The target is a DUF6455 domain-containing protein from Gemmobacter.

Target sequence: MLANPRTQAHIQLMTRMARVVGADLDHLGDAEWSVALERCCACANPGSCEDWLDDNSDGAPQPPRFCPNRKLMTAAAG

Starting antibody Fv, numbered sequentially along its heavy (HC) and light (LC) chains, whose prefixes distinguish its residues from the target's: VH: EVKLVESGGGLVAPGGSLKLSCAASGFTFSDYYMSWVRQTPEKRLEWVAYISPSGSEIYYPDTVKGRFTISRDNAKNTLYLQMSSLKSEDTAIYYCIRVARRSSYWGQGTTLTVSS VL: DVLMTQTPLSLPVSLGDQASISCRSSQTLYYNPYFTGLEWYLQKPGQSPKLLIYRVSNRASGVPDRFSGSGSGTDFTLKISRVEAEDLGVYYCFQSLHYPATFGGGTKLEIK

Folding the sequences together gives this model.
Amino acid sequence: MLANPRTQAHIQLMTRMARVVGADLDHLGDAEWSVALERCCACANPGSCEDWLDDNSDGAPQPPRFCPNRKLMTAAAG
Amino acid sequence: EVKLVESGGGLVAPGGSLKLSCAASGFTFSDYYMSWVRQTPEKRLEWVAYISPSGSEIYYPDTVKGRFTISRDNAKNTLYLQMSSLKSEDTAIYYCIRVARRSSYWGQGTTLTVSS
Amino acid sequence: DVLMTQTPLSLPVSLGDQASISCRSSQTLYYNPYFTGLEWYLQKPGQSPKLLIYRVSNRASGVPDRFSGSGSGTDFTLKISRVEAEDLGVYYCFQSLHYPATFGGGTKLEIK
């Protein structure tokens, strides 16, 4: 996967979200992961995502409602 | 089986234009990031272009930005590279690449020669 | 741009030897489990490059276990425990953590 500053920032947000909600993204197939990354890169709310992650650094049961990967992360948290 | 078949290479004068195509089969094309990488006559590898599954995110190195345009037609399972304002340093084998987190599949390449 | 420096440029070996190829980056390459990171490719004569190793140390599907990758920071190594004839070709390291993504200059593995 090729990084640029914007994509790299979104991978970091997606990684933090997975940790906060206890999702295991390692079991995703390459196609599912690629689509999830594009959803995150297209997200209109990266600032709100970062604020929410800061506020929920100790954990949460699911991502915020605006997260385009909310269903994926919830399912991967199991 | 994953297959990537590039075409459209040839001989072009400096300042000219050429469009490369890459036909994809054996996988769900619209789910994958795609890339172009070129190999110079000196065997150096250089990343050229990168496009997201839907085509909404597109990136180039400064060496080709403004001259090259990557695009995709997901209905036809085809990746494109439109090249313009070609220079002698663009002479290379151009590879179509399916990019993923744990894999990278390369086509056999198509050759562009830019010569006066 | 991140410069990827490979050594040696040419590595003559006998079949069955161990081989070690070095790649040094001009900037630190940090590990991320969800990112591609530092990769190794082999281009056999007359073929396109093929992925051997992703994220420093993970073998791509179908890659024999005689290939191993290691390293961190700026220093990375590809090792081949017992070189076979099918291993001959040019090895490239590649980083995709810093924009733009860049390749090393290549190391030619050849029989002496």

Every structure and binding effect here is a computer prediction, not a measurement.

## HC position 52

What happens when HC S52->A removes a hydroxyl from CDR-H2? Predicted binding is essentially unchanged, and serine stays. Alanine loses the hydrogen bond to E38 but still rests against it, so that bond seems dispensable.

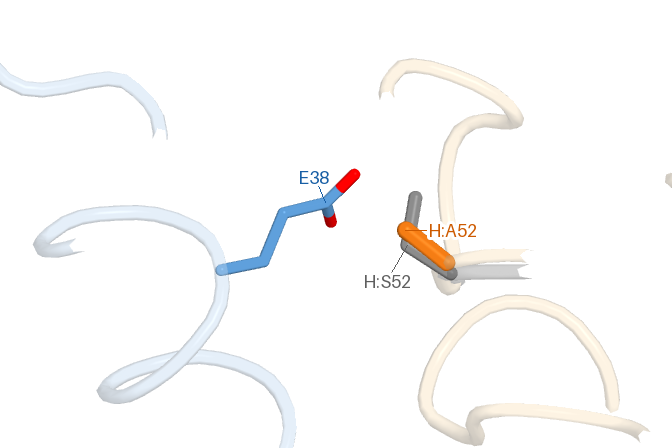
HC S52->A beside E38, with the old side chain gray, the new one orange and target residues blue. The close-ups each come from a single predicted structure, whose polar contacts are dashed; the text follows the consensus of the predictions, so the two can differ.

## HC positions 32, 33, 52 and 59

How does HC Y32->P + HC Y33->A + HC S52->N + HC Y59->W fare? It ranks far lower. The CDR-H1 tyrosines had covered D30, A31, S34 and L37, a helical surface that proline and alanine largely abandon. Asparagine only grazes E38, and tryptophan's contacts with N4 and P5 apparently cannot compensate.

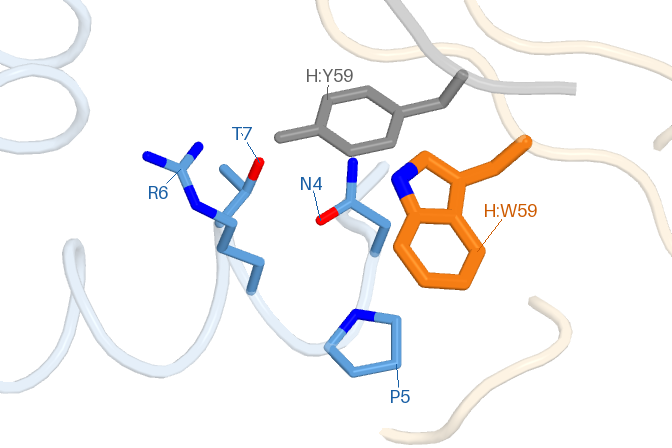
HC Y59->W near N4, P5, R6 and T7.

## HC position 102 and LC position 99

Do the conservative CDR3 changes HC R102->K + LC Y99->F matter? They bring a predicted gain, making this the best design so far. Lysine keeps the hydrogen bond to the D26 backbone, while its own backbone and that of HC S103 now bond to D30. Phenylalanine retains A3 and N4 but loses P5. Better anchoring of D30 may explain the gain, though neither change is tested alone.

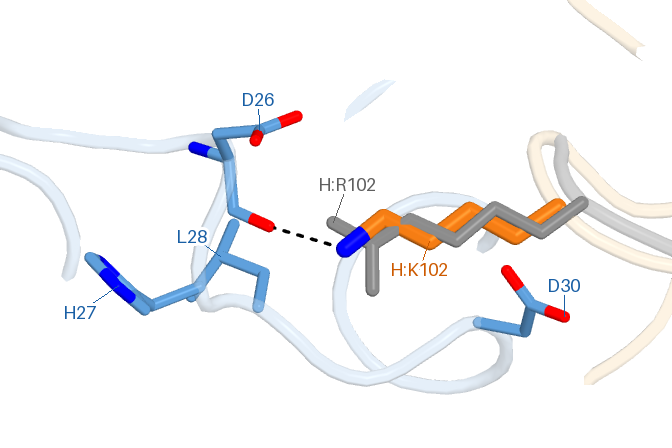
HC R102->K near D26, L28 and D30.

## HC position 53 and LC position 96

What about HC P53->S + LC S96->N? This mutant is predicted to bind far worse. HC S53 trades proline's packing against E38 for a backbone hydrogen bond. In CDR-L3, asparagine bonds to the backbone of M1, L2 and A3, but the backbone-to-backbone link with A3 disappears. Extra hydrogen bonds may be poor compensation for the original fit.

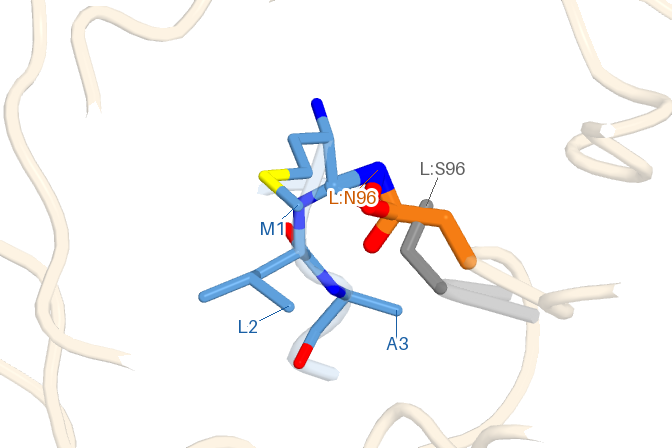
LC S96->N beside M1, L2 and A3.

## LC position 34

What does LC Y34->R do in CDR-L1? Predicted binding is reduced. Tyrosine lay against T15, L25, D26 and W33 and bonded to the L25 backbone, whereas arginine finds no lasting partner. This partly hydrophobic patch probably suits a ring better than a flexible, charged chain.

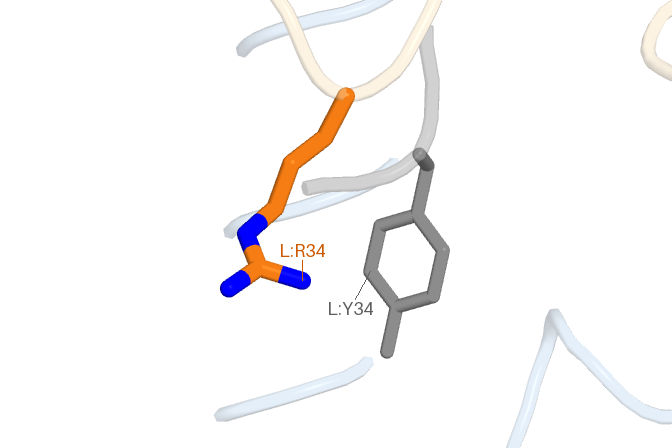
LC Y34->R, with the old binder laid onto the new pose and no target residue close enough to draw.

## HC position 31

Does HC D31->H make a difference? The mutant ranks about the same, so aspartate stays. Both side chains touch A31 and V35, suggesting that this CDR-H1 contact does not depend on a negative charge.

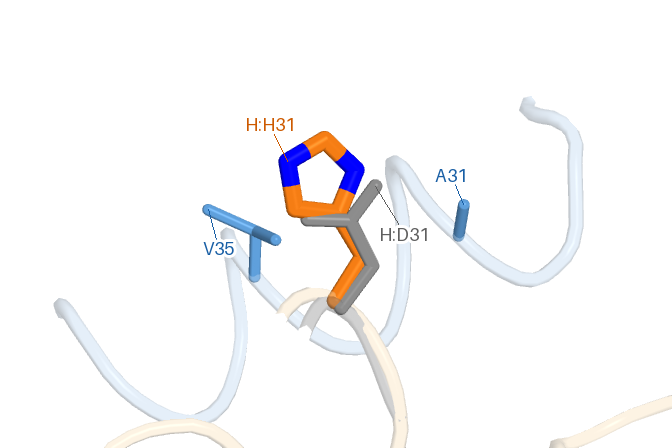
HC D31->H beside A31 and V35.

## LC position 36

What follows from LC T36->I in CDR-L1? It is predicted to boost binding and joins the best design so far. Neither residue holds a contact with the target in this comparison, so direct contacts do not explain the gain. The effect may be indirect: HC V37 and HC Y50 now meet M1, although LC N32 and LC P33 lose contacts with T15.

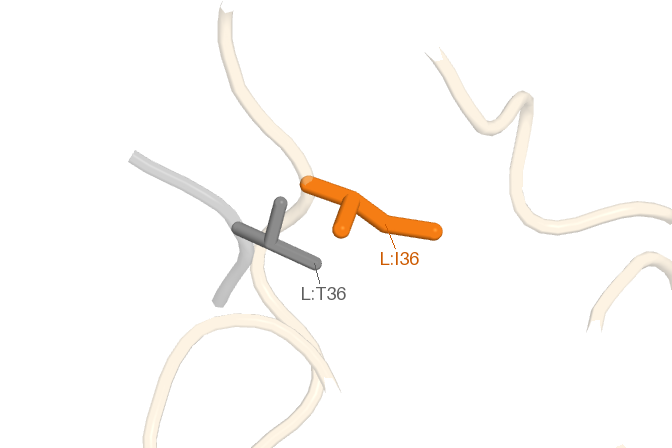
LC T36->I, with no target residue close enough to draw.

## HC positions 53 and 101, LC positions 31 and 33

How does HC P53->L + HC R101->I + LC Y31->L + LC P33->E compare? Predicted binding is improved, and all four changes are carried forward. HC L53 reaches beyond E38 to S34 and V35. LC L31 settles against Q8, I11 and Q12, where tyrosine had no firm contact, and LC E33 forms a salt bridge with R19. HC I101 stays on W33 but gives up arginine's bonds to L25 and D26. Together, the added helix packing and new charge pair plausibly outweigh that sacrifice.

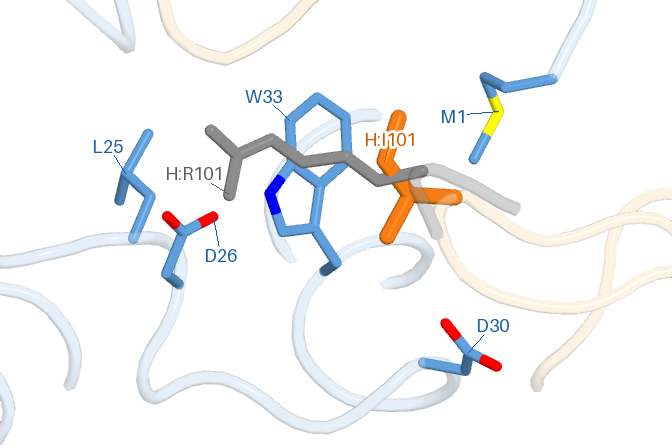
HC R101->I near L25, D26, D30 and W33.

## HC positions 52 and 100

What comes of the larger side chains in HC S52->H + HC A100->M? The result is a large predicted loss. Histidine still bonds to E38 and reaches C41, while methionine adds M1 and S34 to alanine's D30 contact. However, HC L53 and HC S54 lose their hydrogen bonds to E38, hinting that the added bulk displaces CDR-H2.

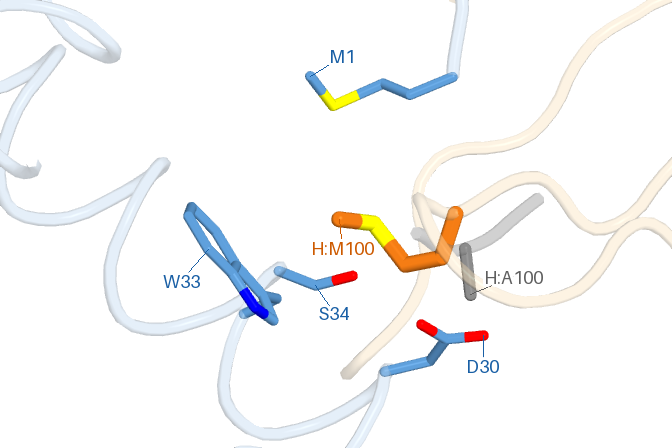
HC A100->M among M1, D30, W33 and S34.

## HC positions 53, 54, 100 and 101

Where does HC L53->N + HC S54->F + HC A100->G + HC I101->R land? It ranks lower. Arginine recovers its bonds to L25 and D26, but asparagine gives up leucine's packing along the helix, phenylalanine lacks the hydroxyl that bonded to E38, and glycine only brushes D30. Those losses seem to dominate.

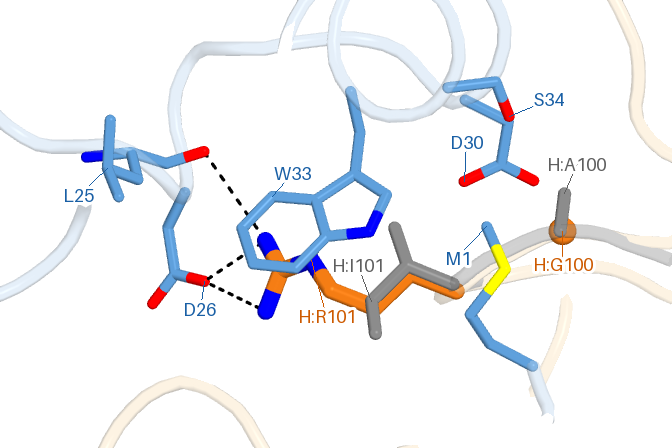
HC I101->R + HC A100->G near L25, D26, D30 and W33.

## LC positions 35 and 55

What is the effect of LC F35->D + LC R55->Y? Predicted binding is sharply reduced, and the antibody sits differently on the target. Aspartate keeps none of phenylalanine's contacts with M1, A3 and I11, as might be expected of a charge facing nonpolar groups. Tyrosine in CDR-L2 cannot replace the salt bridge to D26. Either loss could be responsible.

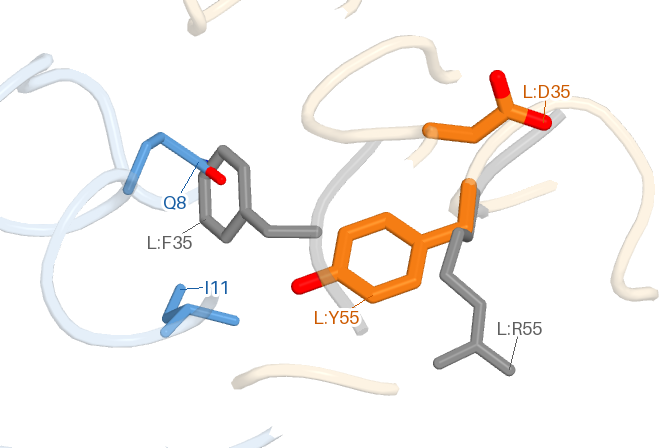
LC F35->D + LC R55->Y near Q8 and I11, with the old binder laid onto the new pose.

## HC positions 33 and 102

How does the design respond to HC Y33->M + HC K102->Y? The pair is predicted to diminish binding. Methionine keeps S34 and finds L2 but leaves M1 and L37. The new tyrosine bonds to L25, D26 and W33, replacing lysine's bonds to the D26 and L28 backbones. With contacts both gained and lost, the cause is unclear.

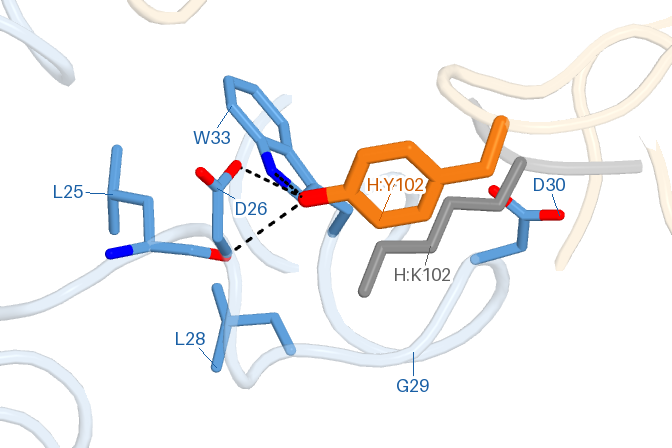
HC K102->Y near L25, D26, L28, D30 and W33.

## HC positions 31, 50 and 99, LC position 96

What happens with HC D31->S + HC Y50->L + HC V99->I + LC S96->P? This mutant ranks far lower. Leucine loses tyrosine's hydrogen bond to the L2 backbone. Proline keeps the A3 link but loses serine's bond to M1 and its contact with L2. Isoleucine still touches M1, while HC S31 only skims A31 and V35. Removing the hydroxyls that hold the target's N-terminus is a likely contributor.

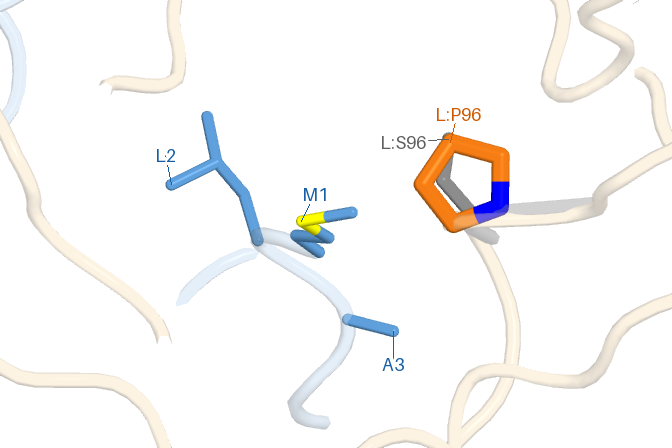
LC S96->P beside M1, L2 and A3.

## HC positions 33 and 101

And HC Y33->T + HC I101->Y? It is predicted to bind much worse. HC Y101 keeps W33 and adds a hydrogen bond to D26, but threonine appears too short to reach M1, S34 and L37 as the ring did. CDR-H2 also loses hydrogen bonds to E38.

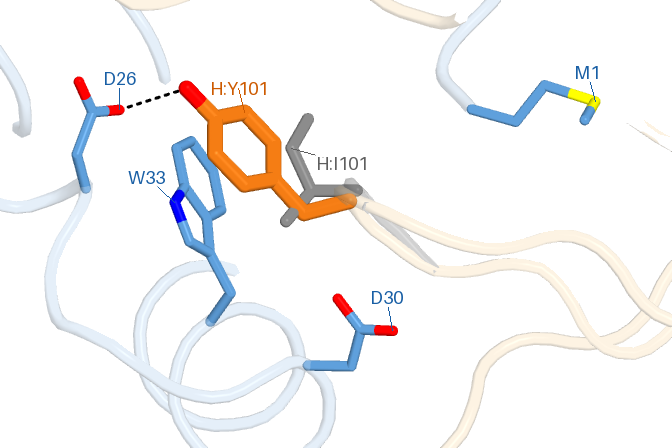
HC I101->Y near M1, D26, D30 and W33.

## LC positions 35 and 97

What do the tyrosines of LC F35->Y + LC L97->Y bring? They bring a large predicted loss. LC Y35 retains I11 but loses M1 and A3, perhaps because its hydroxyl fits poorly there. LC Y97 hardly reaches Q8, which leucine held through packing and a backbone hydrogen bond. The two effects cannot be separated.

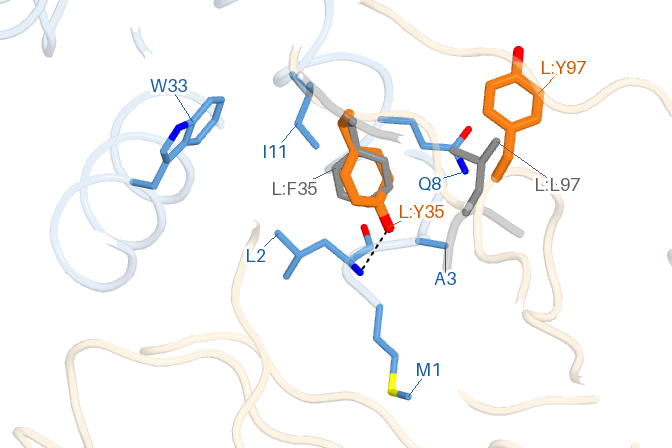
LC F35->Y + LC L97->Y near M1, A3, Q8 and I11.

## HC position 102 and LC position 31

Does HC K102->R + LC L31->M shift the balance? Predicted binding is reduced. Methionine touches Q8, I11 and Q12 just as leucine did, and arginine exchanges some backbone hydrogen bonds for salt bridges with D26 and D30. These contacts offer no clear explanation, though elsewhere HC W47 and HC Y50 lose interactions with L2.

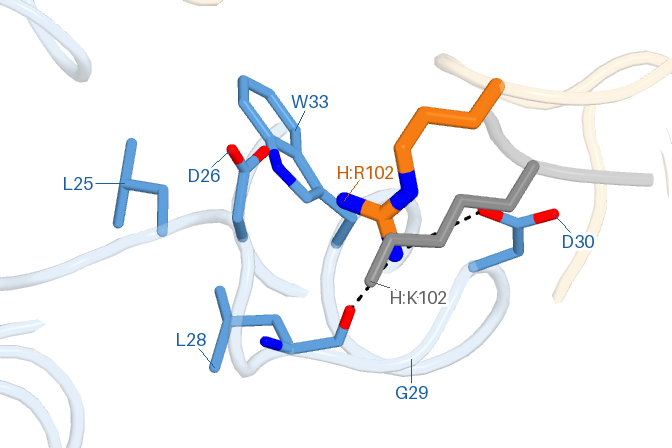
HC K102->R near D26, L28 and D30.

## LC position 31

What if LC L31->Y alone restores the starting residue? The mutant ranks far lower. Tyrosine touches Q12 but misses Q8 and I11, and contacts around M1 and L2 rearrange. This isolates leucine's value: its compact, branched shape probably fits the helix better than a ring does.

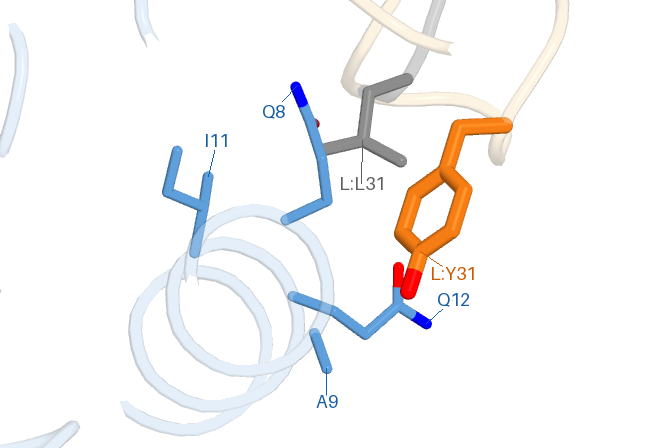
LC L31->Y beside Q8, A9, I11 and Q12.

## What the target wants

The overall best design carries HC P53->L + HC R101->I + HC R102->K + LC Y31->L + LC P33->E + LC T36->I + LC Y99->F. It is predicted to bind far better than the start, with a confidently modelled interface.

Final sequence: VH: EVKLVESGGGLVAPGGSLKLSCAASGFTFSDYYMSWVRQTPEKRLEWVAYISLSGSEIYYPDTVKGRFTISRDNAKNTLYLQMSSLKSEDTAIYYCIRVAIKSSYWGQGTTLTVSS VL: DVLMTQTPLSLPVSLGDQASISCRSSQTLYLNEYFIGLEWYLQKPGQSPKLLIYRVSNRASGVPDRFSGSGSGTDFTLKISRVEAEDLGVYYCFQSLHFPATFGGGTKLEIK

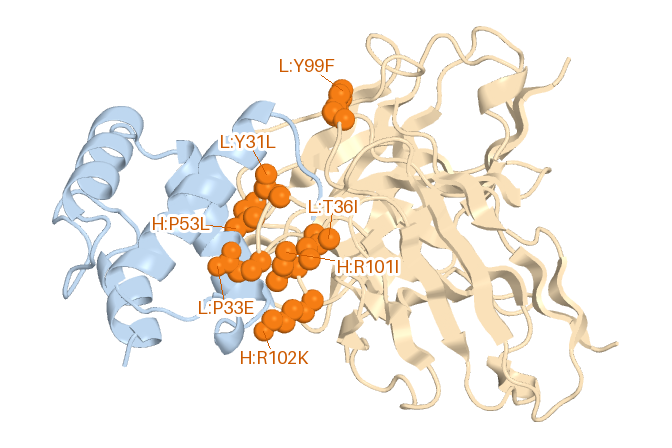
The final complex, with the target pale blue, the binder pale orange and side chains that differ from the start as orange spheres.

The predictions favor a binder that encloses the target's N-terminus and covers the neighboring helices. Around M1, L2 and A3, that means nonpolar surfaces from HC W47, HC V99 and LC F35, with hydroxyls at HC Y50 and LC S96 to bond to the target's backbone. Single changes support leucine at LC 31 against Q8, I11 and Q12, tyrosine at LC 34 against T15 and L25, and isoleucine at LC 36, which seems to act indirectly.

Combined changes suggest, less directly, tyrosine at HC 33 and leucine at HC 53 along the helix bearing S34, small residues at HC 52, HC 54 and HC 100, and lysine at HC 102. LC E33 and LC R55 supply charges opposite to R19 and D26, while HC 31 tolerates histidine.

The predictions disfavor mutants that replace HC Y33, add polarity at LC 35, put arginine at LC 34 or tyrosine at LC 31, or disturb LC S96. Extra hydrogen bonds and salt bridges tend not to improve predicted binding when the existing fit is lost.